# What makes a minibinder better against an HTH domain protein

The target is an HTH domain protein.

Target: MRTVRDESGRRYLLVKRSSDSSLVRDPRTGEERYVENDRLDAADGESPLETSARRISSPVRRILTAVPNERALGLLVEFYDRGPLPARSLVSAYDLCESDLHGLLAEFRAAGLIEERTVAGERGYGLTGTAQDGLASLVGDAEQ
Starting binder: RKRYSSDNLSDEELEKIFERSLEYLERKREYYKKQPNKKESIERFKLVVKYKIEDMRDFYDGDYSESEYEELEKFLQ

A model of the two together, with the target as the first chain:
């Protein structure tokens, strides 16, 4: 199975190639349709598994690929429930050693899930819009 | 100086935190080396190193020498 794209750059899974048209599957909807072969190109550098993952929204995929364990996921949920938190309060509040906590915060920043905030005059962190959207989707919060 | 956890840390505790930080960065270097997209993985690892050092400089202000930070910064190379 291969990834193909249309003239707009939208990605599909190539299900069946025929002489004039091909059956493609939209990963977001699971819907299949025939598209003329002259409107499709091979997608460079994207595996069919990466295309299949597009069924899950980009914000949610970013969370799922950045979180190594349940405690890390729980820290994101704490930011979601409580809003921005001072960095020092995280050290005292949770059962994590400081070096592991700072490493996890660095990885969340590098993944675009948290950003620096000033909280009551101290350095802290809060969710990015991307992480907020992803967590709202995961917990089923209607307010998002 | 008065801070929350760092002001209460002994020299032994600070040394353990530094040693665990080196171990963490080494573990992450090996993790990112195994990823299929080498260019993206290298850039992601360098961001992790940059942000971890930045956090340590702020949180442990005055607790570590520049020589100790230079050791951590070797991971950027």
């Amino acid at each position: 199975m291969r990834t193909v794209r249309d003239e707009s750059g939208r990605r599909y899974l190539l299900v069946k190639r025929s002489s004039d048209s091909s059956l493609v599957r939209d990963p977001r909807t699971g819907e299949e349709r025939y598209v003329e072969n002259d409107r499709l190109d091979a997608a460079d550098g994207e595996s069919p598994l990466e295309t299949s993952a597009r069924r899950i929204s980009s914000p949610v995929r970013r969370i799922l690929t950045a979180v190594p364990n349940e405690r890390a996921l729980g820290l994101l949920v704490e930011f979601y429930d409580r809003g921005p938190l001072p960095a020092r309060s995280l050290v005292s509040a949770y059962d994590l050693c400081e070096s592991d906590l700072h490493g996890l915060l660095a990885e969340f920043r590098a993944a675009g899930l948290i950003e620096e905030r000033t909280v009551a005059g101290e350095r802290g962190y809060g969710l990015t819009g991307t992480a907020q959207d992803g967590l709202a989707s995961l917990v089923g919060d209607a307010e998002q | 100086r008065k801070r929350y956890s760092s002001d209460n840390l002994s020299d032994e505790e600070l040394e353990k935190i530094f040693e665990r930080s080196l171990e963490y960065l080494e573990r992450k270097r090996e993790y990112y080396k195994k990823q299929p997209n080498k260019k993206e993985s290298i850039e992601r690892f360098k961001l992790v190193v940059k942000y971890k050092i930045e956090d340590m400089r702020d949180f442990y202000d005055g607790d570590y020498s520049e020589s100790e930070y230079e050791e951590l910064e070797k991971f950027l190379q």

Everything said below about structure and binding was computed from predicted structures; none of it was measured.

## Helix 1 and the middle of helix 2

Round 1 was Arg20Asn, on the binder's helix 1. Arg20 lay against the target's Cys97, hydrogen-bonded to its Ser99 and formed a salt bridge with its Asp100. When you put Arg20Asn into the binder, predicted affinity for the target held about level, so the template stayed as it was. Asn20 kept only a slight contact with the target's Ser99. Losing that much at no predicted cost suggests that the arginine's charge was contributing little here.

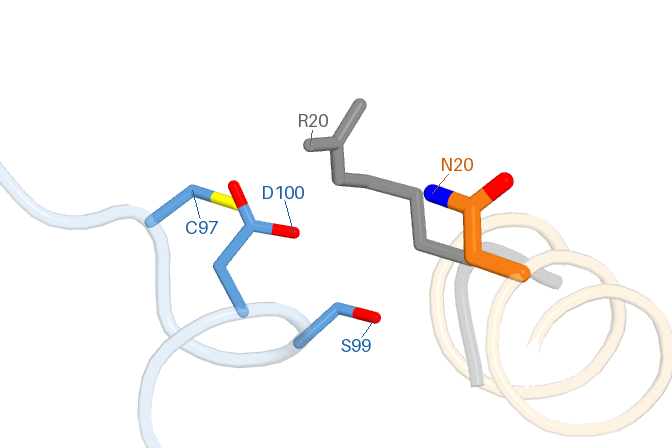
Close-up of Arg20Asn, with the old side chain in gray, the new one in orange and the target's Cys97, Ser99 and Asp100 in blue. These views use one predicted model apiece and draw its polar contacts as dashes; some don't hold up in repeat predictions, and the text doesn't count them.

Round 2 was Val48Ser, in the middle of the binder's helix 2, where Val48 packed against the target's Glu107. For the Val48Ser variant, the interface with the target was predicted to bind worse, and the swap was dropped. The model couldn't place Ser48 with any certainty, so its contacts say little. A plausible reason is that serine is smaller and more polar than valine, and gives up greasy surface.

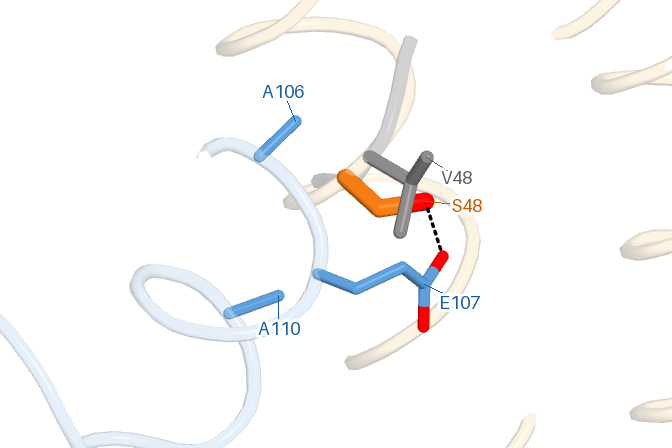
Close-up of Val48Ser beside the target's Ala106, Glu107 and Ala110.

Round 3 was Tyr24Trp, on helix 1. The tyrosine's side chain hydrogen-bonded to the backbone of the target's Gly103 and to its Glu107, and also packed on Gly103. The model said Tyr24Trp strengthened the interface with the target, and by a large margin, so Trp24 went into the template. Both hydrogen bonds disappeared, as did Arg20's packing on the target's Cys97, while Trp24 packed on Gly103 and Glu107. The likely reason is the larger aromatic surface, which seems to have been worth more than the lost hydrogen bonds.

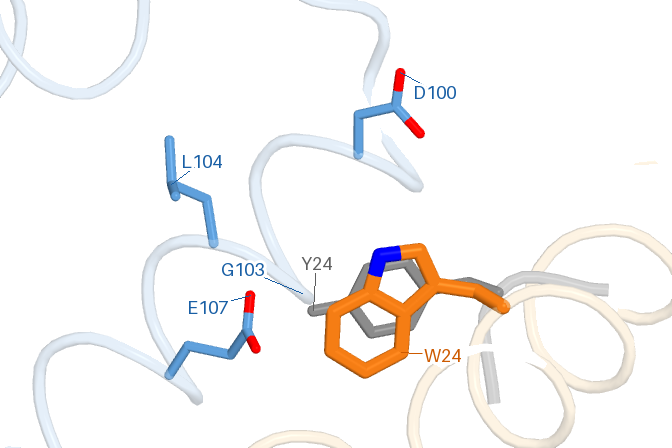
Close-up of Tyr24Trp with the target's Asp100, Gly103, Leu104 and Glu107.

## The far end of helix 2

Round 4 was Phe59Met. In the template, Phe59 packed against four target residues: Arg88, Val91, Glu98 and His102. When you put Phe59Met into the binder, predicted affinity held about where it was, and the template kept its phenylalanine. Met59 still packed on Arg88 and His102 but no longer on Val91 or Glu98. Methionine is also large and hydrophobic, which may be why it could stand in for the ring.

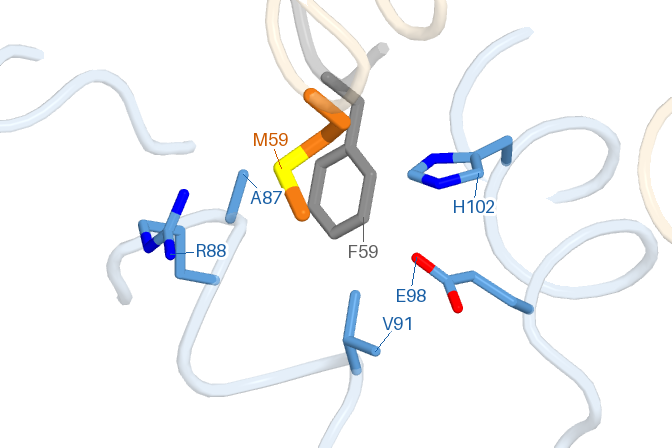
Close-up of Phe59Met with the target's Ala87, Arg88, Val91, Glu98 and His102.

Round 5 was Asp55Glu. Asp55 hydrogen-bonded to the target's His102 and Tyr125, packed on His102 and formed a salt bridge with Arg123. For the Asp55Glu variant, the interface was predicted to bind about as well as before, so Asp55 stayed. Glu55 kept all of those contacts and added packing on the target's Tyr125, while the binder's Lys52 now packed on His102. Glutamate has the same charge on a slightly longer side chain, which fits a near-even result.

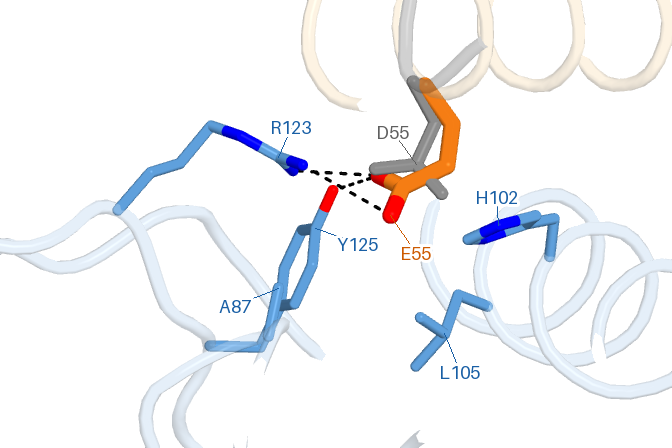
Close-up of Asp55Glu with the target's Ala87, His102, Leu105, Arg123 and Tyr125.

Round 6 was Glu54Arg, a reversal of charge at a position where Glu54 formed a salt bridge with the target's Arg109. The model said Glu54Arg weakened the interface with the target severely, and the template was left alone. Arg54 sat close to Arg109, positive beside positive, and that repulsion is the likely cause. Nearby, Arg44 lost a hydrogen bond to the backbone of the target's Ala110, and Asp58 and Phe59 lost their packing on Arg123 and Arg88. Val48 gained packing on Ala106.

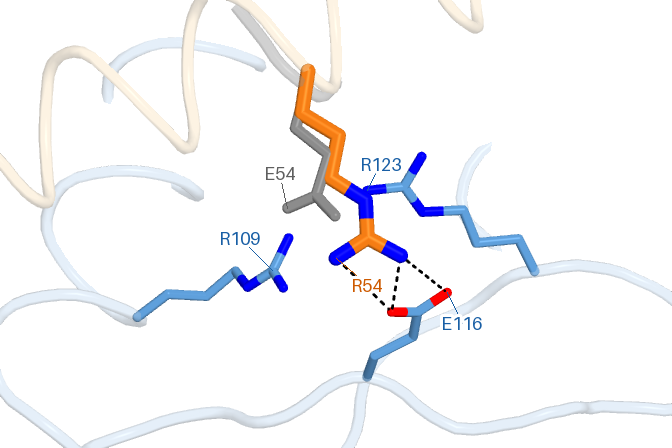
Close-up of Glu54Arg with the target's Arg109, Glu116 and Arg123.

Round 7 was Asp58Tyr. Asp58 packed against the target's Arg123; the salt bridge it made there in the starting design was no longer present in the template. When you put Asp58Tyr into the binder, predicted affinity for the target rose clearly, and Tyr58 joined Trp24 in the template. Tyr58 packed on the same Arg123. Tyr4 gained packing on Val91, while Phe59 and Tyr60 lost theirs on Arg88 and His102. A bigger side chain may cover the arginine better, but the contacts alone don't account for the gain.

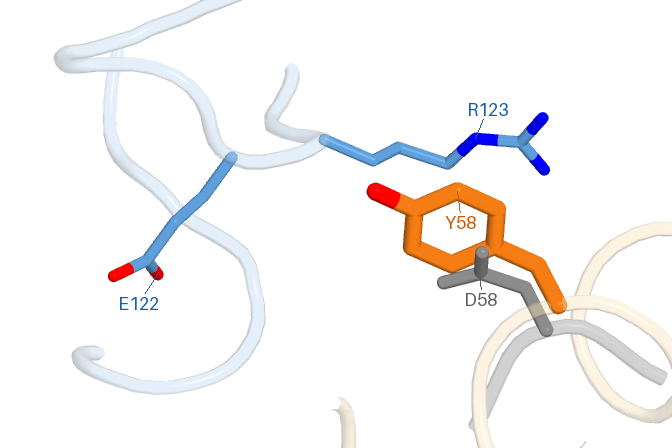
Close-up of Asp58Tyr with the target's Glu122 and Arg123.

Round 8 tried Asp55Glu again, now alongside Tyr58. Asp55 was making the same contacts as before, with the target's His102, Arg123 and Tyr125. For the Asp55Glu variant, the interface was this time predicted to bind worse, so the aspartate stayed. Glu55 held its salt bridge with Arg123 and its hydrogen bond to Tyr125, and it gained a salt bridge with Arg109 and packing on Leu105. It lost the hydrogen bond to His102, and Lys52 lost its own to the backbone of Ser99. Those losses may matter, but the contacts don't settle why the same swap was neutral earlier.

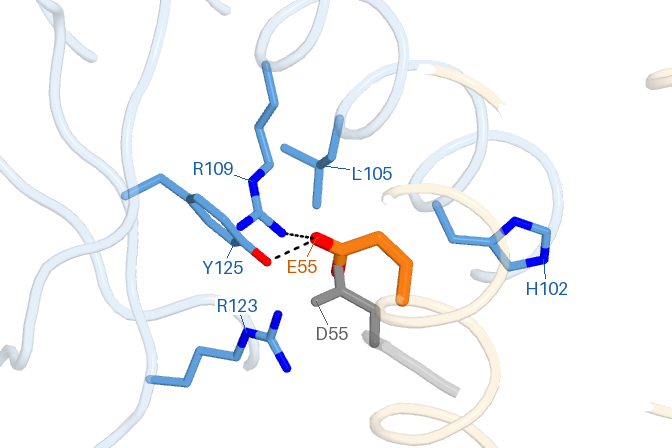
Close-up of Asp55Glu in the Tyr58 template, with the target's His102, Leu105, Arg109, Arg123 and Tyr125.

## Where both helices meet target residues 99 to 110

Round 9 was Lys52Tyr, on helix 2. Lys52's one listed contact was a side-chain hydrogen bond to the backbone of the target's Ser99. The model said Lys52Tyr strengthened the interface with the target, a clear gain, and the template took on Tyr52. The new side chain kept that hydrogen bond and also packed on His102, Gly103 and Ala106. The added aromatic surface is the likely reason. Around it, Tyr60 exchanged a hydrogen bond to Glu98 for one to His102, and Asp55 lost its hydrogen bond to His102.

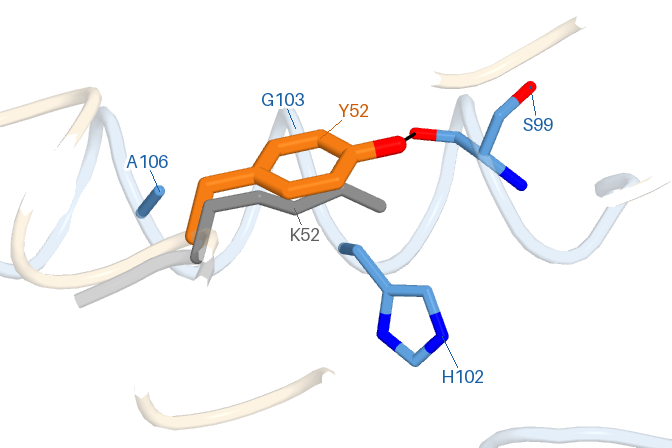
Close-up of Lys52Tyr with the target's Ser99, His102, Gly103 and Ala106.

Round 10 was Lys28Arg, on helix 1, where Lys28 packed on the target's Glu107 and formed a salt bridge with it. When you put Lys28Arg into the binder, predicted affinity stayed about the same, and the lysine was kept. Arg28 held the salt bridge but not the packing, which Tyr32 picked up on the same glutamate. Either side chain supplies the positive charge, and that is probably what counts.

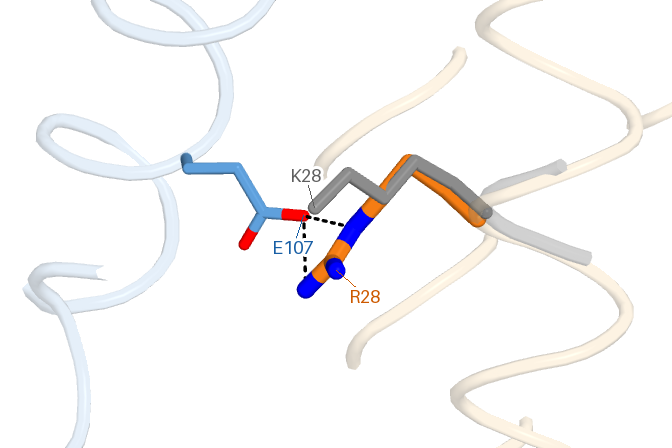
Close-up of Lys28Arg with the target's Glu107.

Round 11 was Tyr52Ala, which cut back the residue that hydrogen-bonded to the backbone of the target's Ser99 and packed on His102, Gly103 and Ala106. For the Tyr52Ala variant, the interface was predicted to bind far worse, and the swap was rejected. Ala52 made only faint contact with His102 and Ala106. Other binder residues picked up contacts, including a salt bridge from Arg3 to Glu98, but they didn't make up the difference. Alanine is simply too small to replace the ring's surface or its hydrogen bond.

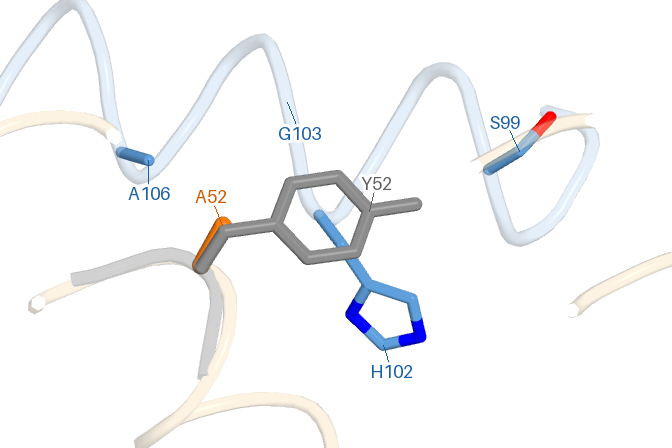
Close-up of Tyr52Ala with the target's Ser99, His102, Gly103 and Ala106.

Round 12 was Tyr51Lys, next door on helix 2. Tyr51 packed on the target's Ala106, Arg109 and Ala110. The model said Tyr51Lys weakened the interface with the target, so the template kept its tyrosine. Lys51 still packed on Ala106 and Arg109 but lost Ala110, and it put a positive charge near Arg109. Like charges together, plus the missing ring, probably explain the drop.

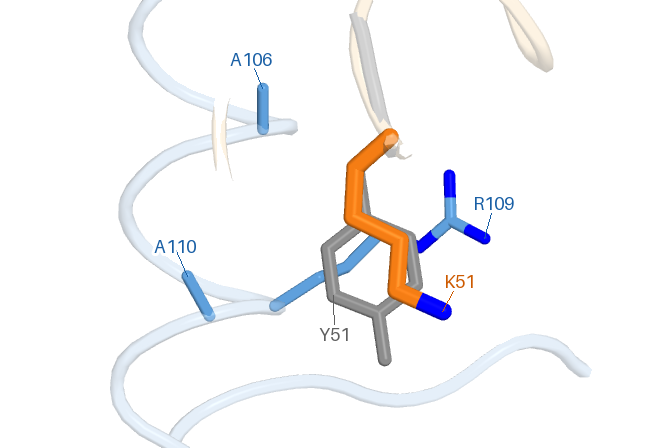
Close-up of Tyr51Lys with the target's Ala106, Arg109 and Ala110.

## The loop and the start of helix 2

Round 13 was Asn37Asp, in the loop between the binder's helices, where Asn37 had no lasting contact with the target. When you put Asn37Asp into the binder, predicted affinity held about level, and the template didn't change. Asp37 had no lasting contact either, so there was little for the new charge to act on.

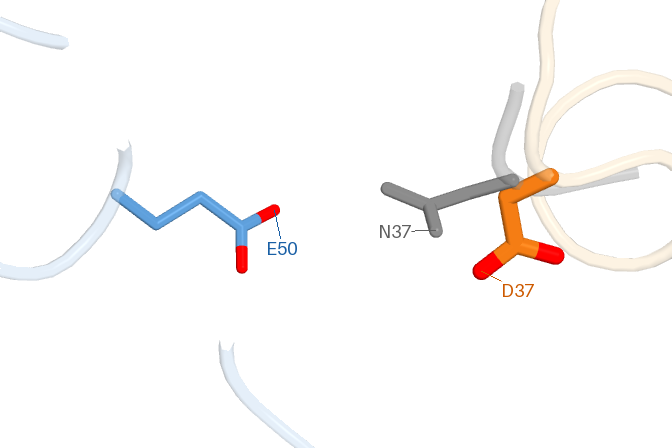
Close-up of Asn37Asp with the target's Glu50.

Round 14 was Arg44Phe, near the start of helix 2, where Arg44 packed on the target's Ala110. For the Arg44Phe variant, the interface was predicted to bind no differently, give or take, and Arg44 stayed. Phe44 packed on both Ala110 and Ala111, and Val48 gained packing on Ala106, but Tyr4 lost its packing on Arg88. Arginine's long carbon chain can also lie against alanines, which may be why the ring brought no advantage.

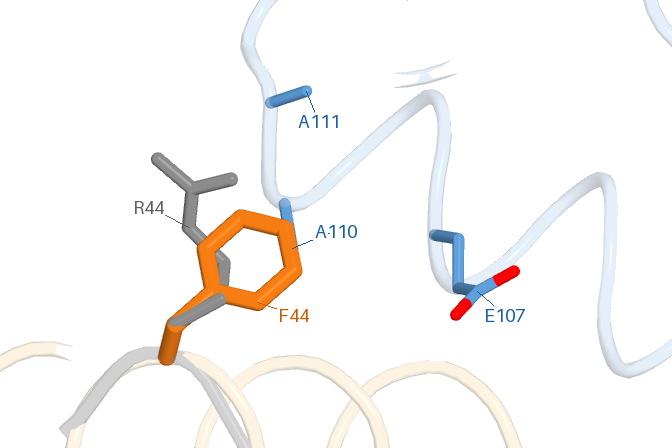
Close-up of Arg44Phe with the target's Glu107, Ala110 and Ala111.

## Both helices again

Round 15 was Tyr58Gln, at the residue that packed on the target's Arg123. The model said Tyr58Gln left the interface with the target about intact, and the template kept Tyr58. Gln58 packed on Arg123 and hydrogen-bonded to it, while Glu54 lost its salt bridge to the same arginine. Glutamine is uncharged and longer than aspartate, so it may do the tyrosine's job without a ring.

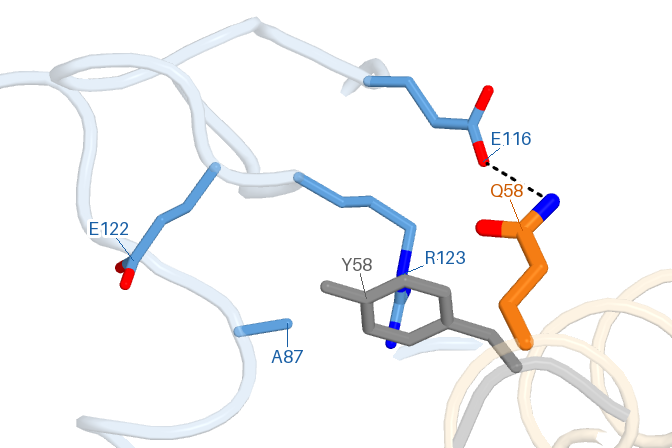
Close-up of Tyr58Gln with the target's Ala87, Glu116, Glu122 and Arg123.

Round 16 was Tyr51Val, at the tyrosine packed on the target's Ala106, Arg109 and Ala110. When you put Tyr51Val into the binder, predicted affinity for the target fell sharply, and the swap was dropped. Val51 reached Ala106 and Arg109 but not Ala110. Valine brings no like charge, so the loss points to the size of the tyrosine ring.

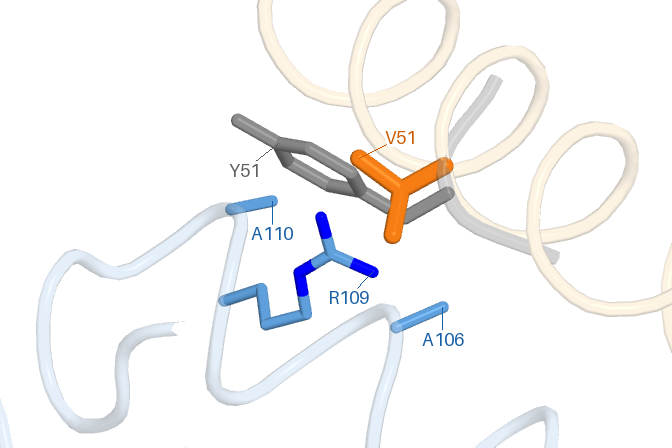
Close-up of Tyr51Val with the target's Ala106, Arg109 and Ala110.

Round 17 was Arg20Met. By now Arg20 had only a light touch on the target's Cys97 and Ser99. For the Arg20Met variant, the interface was predicted to bind about as well as before, so Arg20 remained. Met20 packed on Cys97 and Trp24 gained packing on Ser99, but Tyr52 lost its hydrogen bond to the Ser99 backbone. That trade may explain the even result.

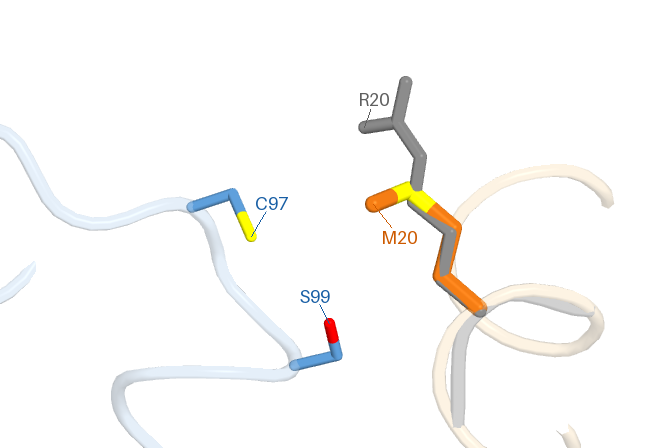
Close-up of Arg20Met with the target's Cys97 and Ser99.

The best design overall was therefore the template from round 9, the starting binder with Tyr24Trp + Asp58Tyr + Lys52Tyr. It was predicted to bind far better than the start.

Final binder: RKRYSSDNLSDEELEKIFERSLEWLERKREYYKKQPNKKESIERFKLVVKYYIEDMRYFYDGDYSESEYEELEKFLQ

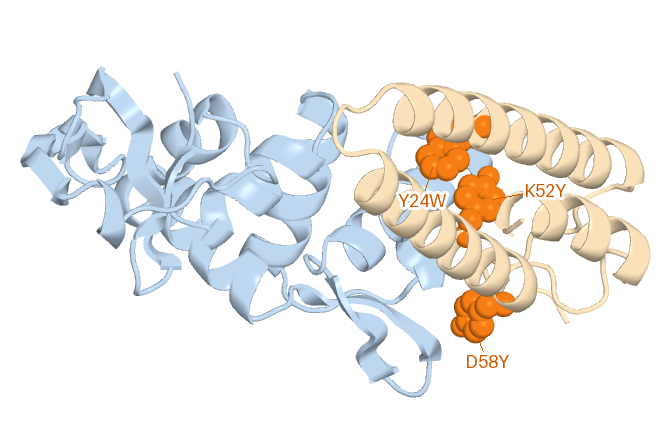
The whole final complex, with the target in pale blue, the binder in pale orange and the side chains that differ from the start as orange spheres.

## What this target wants from a binder

The predictions favor broad aromatic side chains against the target's helical stretch from Ser99 to Ala110. Trp24 beat tyrosine beside Gly103 and Glu107. Tyr52 beat lysine, and alanine there was far worse. Tyr51 should stay, since both lysine and valine lost ground. Val48 is better left hydrophobic than changed to serine.

Charge matters around the target's Arg109 and Arg123. Keep Glu54 acidic, and avoid placing a positive charge at 54 or 51. Asp55 is the safer choice at its position, as glutamate was neutral once and worse once. At 58, tyrosine improved on aspartate, but glutamine came out about level with it, so a ring isn't clearly required. A positive residue at 28 suits Glu107, whether lysine or arginine.

Other positions look more tolerant. Position 20 accepted asparagine and methionine in different templates, 44 accepted phenylalanine, 59 accepted methionine, and 37 showed no lasting contact with the target. The predictions give little reason to spend effort there first.